# Minibinder variants against a DUF1820 domain-containing protein

The target was a DUF1820 domain-containing protein from Gammaproteobacteria, and the binder a helical minibinder of 65 residues.

Target sequence: MNNTTLYKVIFINRAKVYEIYALDVFSSDIYGFIYVADLVFDQNQTIVIDPAEEKLRDEFENVNVLHLPMQSVIRIEEVKKKLSCKIRDIKKYENISVLPSIPRQSK

Starting binder sequence: SLKQFIESQQAQYARLKARYGRIVADLKAAKKPQAESVEITSKDFLEDMQLYIDALVEVYRKRNQ

A model of the two together, with the target as the first chain:
């Protein structure tokens, strides 16, 4: 029985939207940043190998902890099952609204 | 108004740029292993935010022609 929490992290980086999975997500003592640790890529739960997942595995191969500006994070979900990681381009004007912004005042 | 929103985003950009610069400088001075990662991701986000602001400015200028 698996009691480990699995997180799906959706964030923007270099005008692309990433969807990746991790076992640990928490607020950092680096103010304004989120720690994302223990990244999960294909553990042979499916036989179909997604080319995007392979590219992302290679991109993050040597990353133990990913530090993301909180403003770049679109959403963090606790999920029951890992699906394929994804990466997609943001269209210049049509996707401008997906960039994180601070619409609410917070001090 | 669109103009006021653009101005607020420009102010936020300047504030975040200064904040991230200070954080990166402090991490480097303390020789923290996180410094490079934080520097890269913060710069990437600021570049994305600048692109967003530039697009808003372009929309505003089209409306005022």
């Amino acid at each position: 029985m698996n009691n480990t929490t699995l997180y799906k992290v959706i964030f923007i980086n270099r005008a692309k939207v990433y969807e990746i999975y991790a076992l640990d997500v928490f607020s950092s003592d680096i103010y304004g940043f989120i720690y994302v640790a223990d990244l999960v890529f294909d553990q042979n739960q499916t036989i179909v190998i997604d080319p995007a997942e392979e590219k992302l595995r290679d991109e993050f191969e040597n990353v133990n902890v990913l530090h993301l500006p909180m403003q770049s994070v679109i959403r963090i979900e606790e999920v029951k099952k890992k699906l394929s990681c994804k990466i997609r381009d943001i269209k210049k004007y049509e996707n401008i609204s997906v960039l994180p912004s601070i619409p609410r005042q917070s001090k | 108004s669109l103009k006021q929103f653009i101005e607020s985003q420009q102010a936020q950009y300047a504030r975040l740029k200064a904040r991230y610069g200070r954080i990166v400088a402090d991490l480097k001075a303390a020789k923290k292993p996180q410094a490079e990662s934080v520097e890269i991701t913060s710069k990437d986000f600021l570049e994305d935010m600048q692109l967003y602001i530039d697009a808003l400015v372009e929309v505003y200028r089209k409306r005022n022609q």

The site centred on the target's strand residues F33, Y35, H67 and P69, with Q71 and S72 in an adjoining helix. Around these lay a loop carrying I30 and Y31, a polar stretch at N13 and R14, and part of the C-terminal region.

All structures here were modelled, and computation, not measurement, decided whether a change helped binding, harmed it or left it alone. Each variant was built on and compared with the template, the best design up to that point.

## The central face and its flanks

F45Y, in the binder's second helix, scored about the same as the template. Phenylalanine had rested against target P69, Q71 and S72. Tyrosine, the same ring with an added hydroxyl, kept Q71 and S72 but gave up P69 at no evident cost. The starting design remained the template.

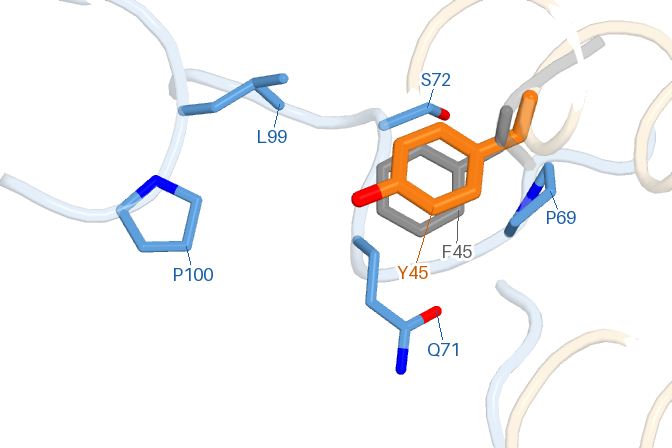
F45Y beside target P69, Q71, S72, L99 and P100, with the old side chain in gray, the new one in orange and target residues in blue. In every panel, a dashed line is a polar contact in that particular model; the text counts only contacts that most of the models share.

D44N with F45A also left predicted affinity about level and was not kept. Binder D44 had formed a salt bridge with target R14, whereas the neutral asparagine lay against R14 and hydrogen-bonded to N13. Alanine at 45 reached only target P69. New contacts, from binder I23 to target I30 and binder D48 to target I12, may have offset the lost charge and ring.

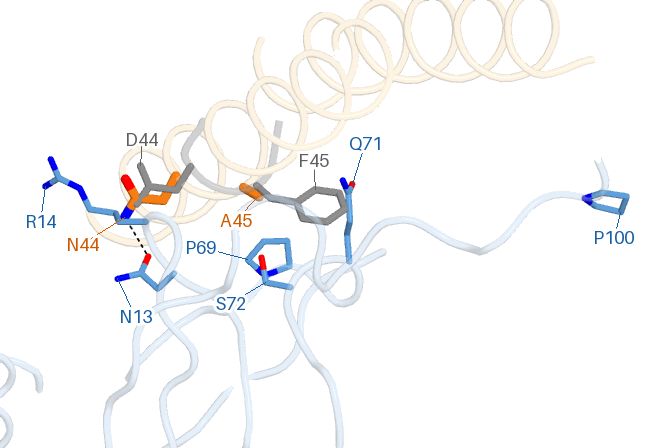
F45A and D44N with target N13, R14, P69, Q71, S72 and P100.

The variant carrying Y20S and Q34I was predicted to bind worse. In the template, binder Y20 leaned on target F33 and hydrogen-bonded to Q71, while binder Q34 met target I30 and H67 and hydrogen-bonded to Y35. The variant could not be placed reliably. Serine lacks tyrosine's reach and an isoleucine side chain cannot hydrogen-bond, so either change could have been responsible.

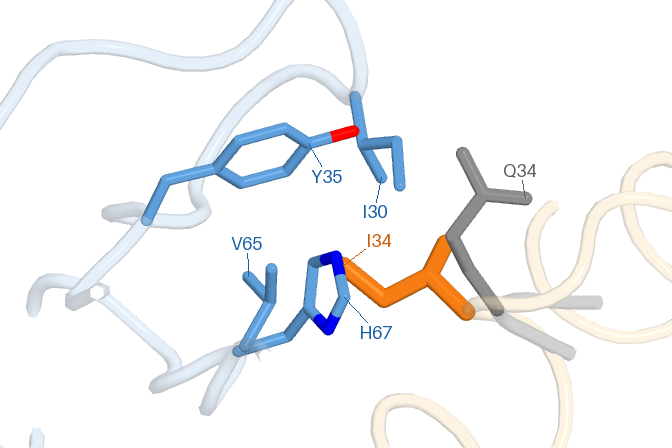
Q34I, laid onto the template's pose, with target I30, Y35, V65 and H67.

Combining F45S and D48W lowered predicted affinity. The changes removed the ring over target P69 and the aspartate that hydrogen-bonded to the backbone of target R14 and A15, and the resulting pose was uncertain. Since alanine had been tolerated at 45, suspicion falls more on D48W, a bulky substitute for a small hydrogen-bond acceptor, though it was not tested alone.

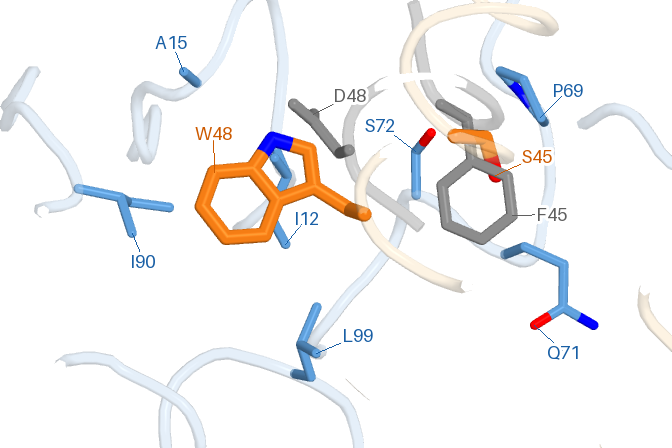
D48W and F45S with target I12, A15, P69, Q71, S72, I90 and L99.

## The edge by Q71 and the binder's C-terminus

With L16F, in the first helix, the binder was about as likely to bind as before, by the model. Phenylalanine touched target Q71 just as leucine had, while binder F45 slipped away from target S72. The larger side chain found no additional partner, and leucine stayed.

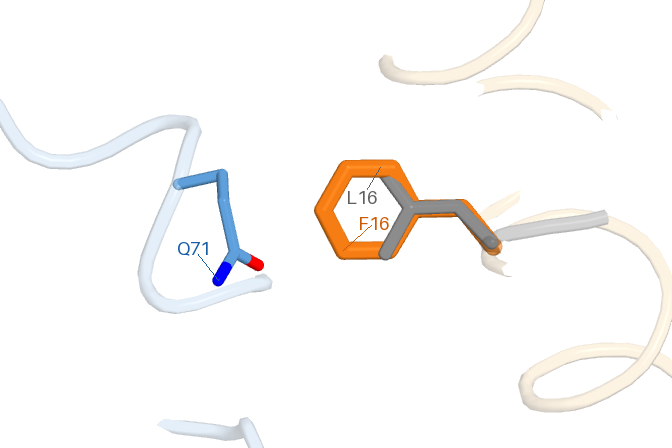
L16F next to target Q71.

R63L, near the end of the second helix, scored above the template and was carried forward. Neither arginine nor leucine held any lasting contact with the target, so the contacts do not explain the gain. An effect on the binder's own helix is one possibility.

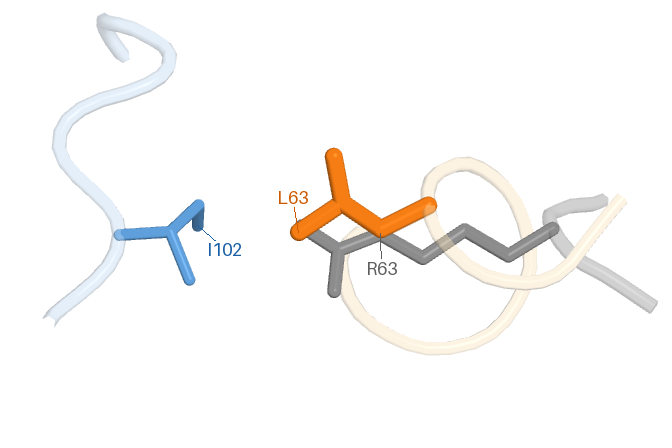
R63L shown with target I102.

## The middle of the second helix and its neighbours

S42R together with F45Q was predicted to bind far worse than the new template. Binder S42 had only grazed target F33 and P69, a turn away from where F45 covered P69, Q71 and S72. No dependable pose emerged. A long, charged arginine may not fit in the middle of this face, and glutamine would have made the same patch more polar still.

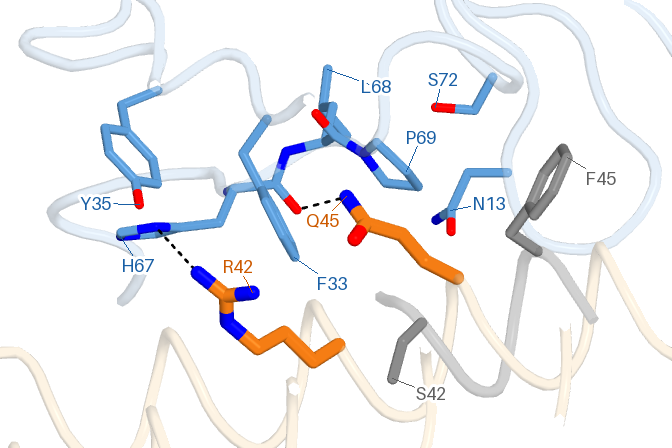
F45Q and S42R with target N13, F33, Y35, H67, L68, P69 and S72.

Predicted affinity was far lower for S42V with D44L. Leucine could supply neither D44's salt bridge to target R14 nor its hydrogen bond to target N13, whereas the tolerated asparagine had at least bonded to N13. Valine at 42 added a branched side chain that helices tend to disfavor. Both explanations are inferences, since the binder's position was unresolved.

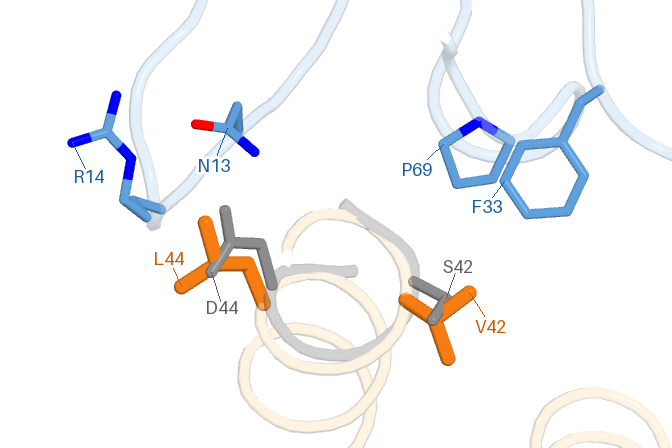
D44L and S42V, laid onto the template's pose, with target N13, R14, F33 and P69.

L16Y plus T41A scored below the template. Binder L16 had only brushed target Q71, but T41 had sat against target H67 and P69 and hydrogen-bonded to the H67 backbone. Alanine has no hydroxyl for that bond, which makes it a plausible cause, although the variant gave no trustworthy pose and the tyrosine may have contributed.

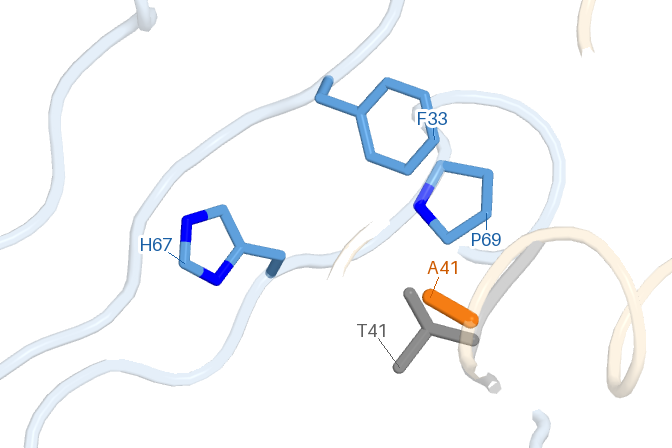
T41A with target F33, H67 and P69.

Pairing R19Q with F45Y raised predicted affinity, and both changes entered the template. Glutamine at 19 made lighter contact with target Y31 than arginine had. Tyrosine at 45 again kept target Q71 and S72 without P69, and binder F5 gained a contact with target P100. F45Y alone had been neutral on the starting design, which suggests a role for R19Q or the combination, but the contacts offer no clear reason.

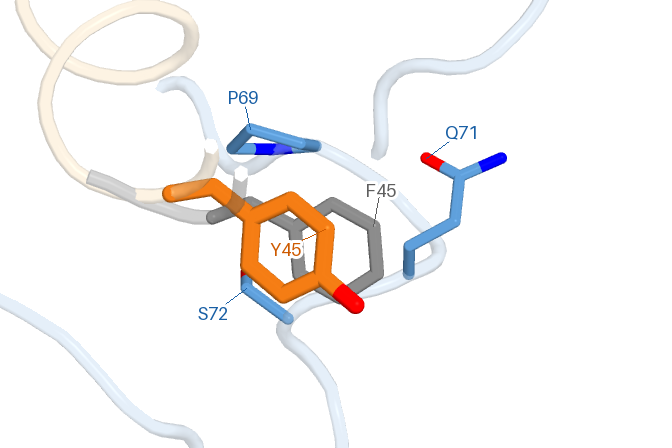
F45Y with target P69, Q71 and S72.

## Around H67 and the target's C-terminal region

S37D and E58K made the binder far less likely to bind, by the model. Aspartate at 37 preserved serine's hydrogen bond to target H67 and added a bond to its backbone. Lysine at 58, however, lost glutamate's salt bridge to target K92. The pose shifted, parting binder F5 from target P100 and binder Y52 from target N95. Reversing a charge opposite a lysine is a likely cause, though S37D cannot be cleared.

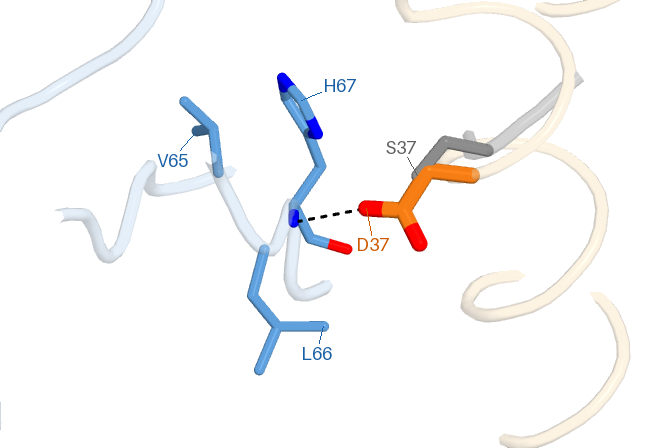
S37D with target V65, L66 and H67.

F5M with V38N scored far below the template. Methionine did not keep F5's contact with target P100. Binder V38 had nestled against target F33 and H67; asparagine stayed by F33 and hydrogen-bonded to H67, while binder S37 lost its own bond to that histidine. Burying an amide against these rings may have cost more than the new bond returned, but the two changes were not separated.

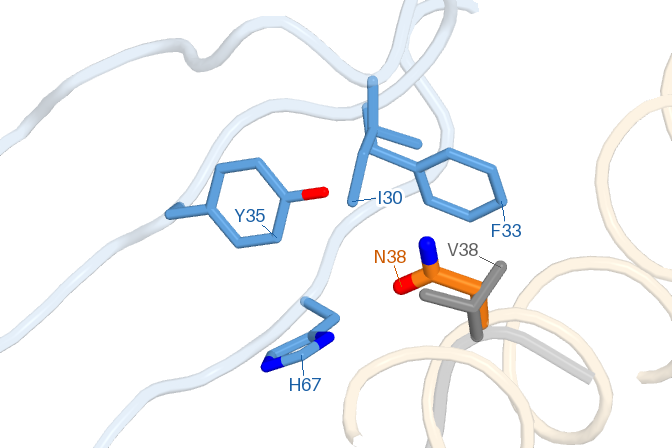
V38N with target I30, F33, Y35 and H67.

The double change T41A and Y52A was predicted to bind worse. Alanine at 41 kept target P69 but lost H67, including the backbone hydrogen bond. Alanine at 52 still met target N95 and also touched L99. Binder Q9 and Q12 gained contacts with target P100, but binder Y20 lost its bond to target Q71. Both variants containing T41A had thus fallen behind, consistent with a useful threonine hydroxyl, though neither isolated it.

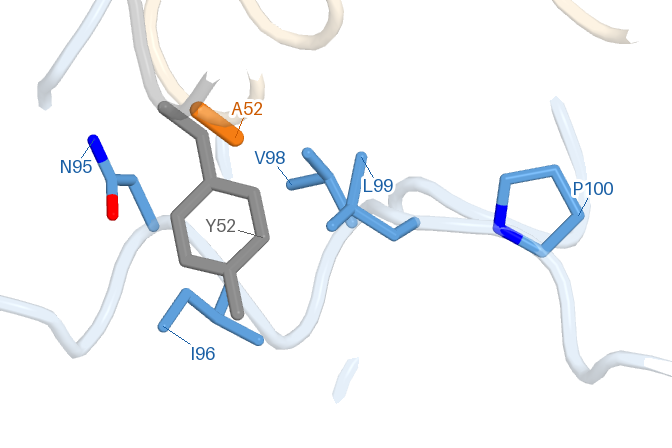
Y52A with target N95, I96, V98, L99 and P100.

V38L made no real difference to predicted affinity and was not adopted. Leucine retained target F33 and H67 and extended to I30. Elsewhere, binder S42 settled against target F33, and binder F5 left target P100. Position 38 appeared to have room for a somewhat larger nonpolar side chain.

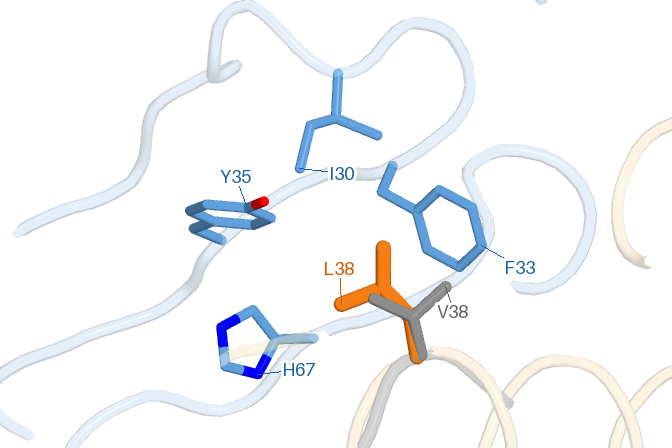
V38L with target I30, F33, Y35 and H67.

Q34D combined with Y45W was predicted to bind better and became the template. The shorter aspartate at 34 kept target H67 but not I30. Where tyrosine at 45 had met only target Q71 and S72, tryptophan also spanned I12, P69, L99 and P100. Its broad ring covering these nonpolar residues is the most visible explanation, although Q34D may share the credit.

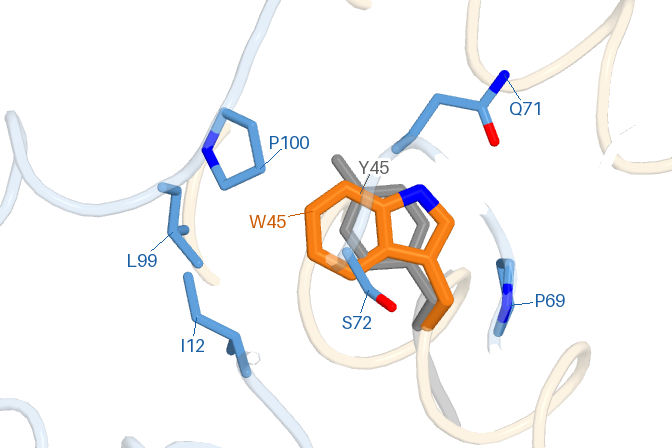
Y45W with target I12, P69, Q71, S72, L99 and P100.

## Along the first helix

L16K lowered predicted affinity. Leucine had lain against target Q71, which lysine scarcely reached, and binder W45 lost touch with target P100. Taken with the neutral L16F, this suggests that position 16 prefers a nonpolar side chain, even though its partner is a glutamine.

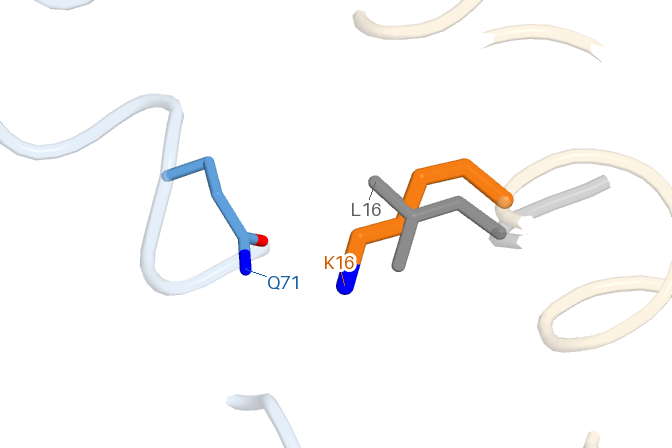
L16K next to target Q71.

Q9V with Q12E scored above the template, and both were kept. Binder Q9 had skimmed target S101 and I102, while valine made no persistent contact. At 12, glutamine's glancing contacts with target Q71 and S101 gave way to a firmer one between glutamate and S101. These small differences explain little of the gain. Binder W45 lost target P100 here too, so that contact seems dispensable.

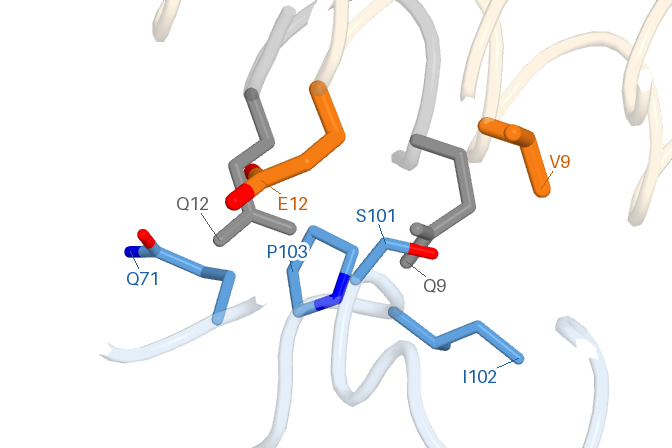
Q12E and Q9V with target Q71, S101, I102 and P103.

With I23F and V59Y, the binder was far less likely to bind, by the model. Binder I23 had sat at the fringe of target I30, Y31 and F33, and V59 had no regular partner on the target. The variant's placement was too uncertain to interpret. The larger rings may have crowded the interface or disturbed the binder's own fold.

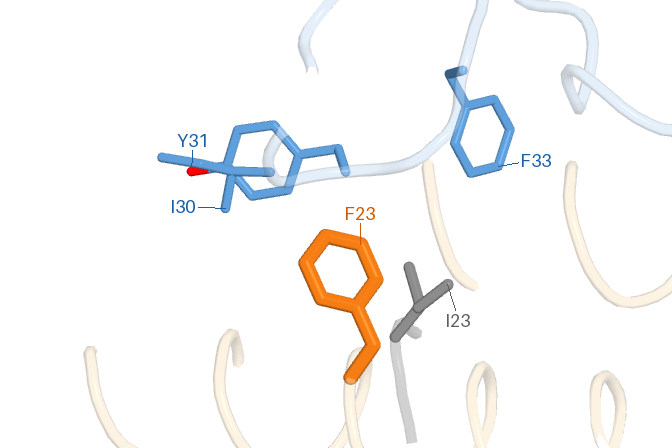
I23F with target I30, Y31 and F33.

## The whole interface

The best design overall carried Q9V, Q12E, R19Q, Q34D, F45W and R63L relative to the start. It was predicted to bind far better than the starting design, and its interface was modelled with confidence.

Final binder sequence: SLKQFIESVQAEYARLKAQYGRIVADLKAAKKPDAESVEITSKDWLEDMQLYIDALVEVYRKLNQ

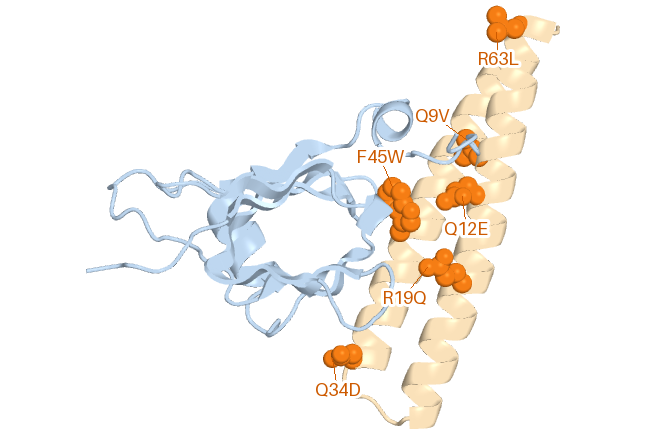
The whole final complex, with the target in pale blue, the binder in pale orange and side chains that differ from the start as orange spheres.

The predictions favor a binder whose second helix covers the target's central face. That means a nonpolar valine or leucine at 38 against target F33 and H67, serine at 37 and threonine at 41 to hydrogen-bond with H67, and a small serine at 42. Position 45 tolerated several side chains, but the best design used tryptophan to span target I12, P69, Q71 and S72.

Around this centre, the favored design placed polar groups against specific partners. Binder D44 engaged target N13 and R14, D48 the backbone of R14 and A15, D34 the side chain of Y35 in the final model, and Y52 the backbone of I96. The first helix contributed a nonpolar residue at 16 beside target Q71, tyrosine at 20 bridging F33 and Q71, and leucine at 27 against I30.

The predictions argue directly against lysine at binder position 16. Less certainly, because these changes came in pairs, they also discourage enlarging 23 or 42, making 38 polar, removing the hydroxyl at 41 or the ring at 20, replacing the aspartates at 44 or 48 with hydrophobic residues, and putting a positive charge at 58 opposite target K92.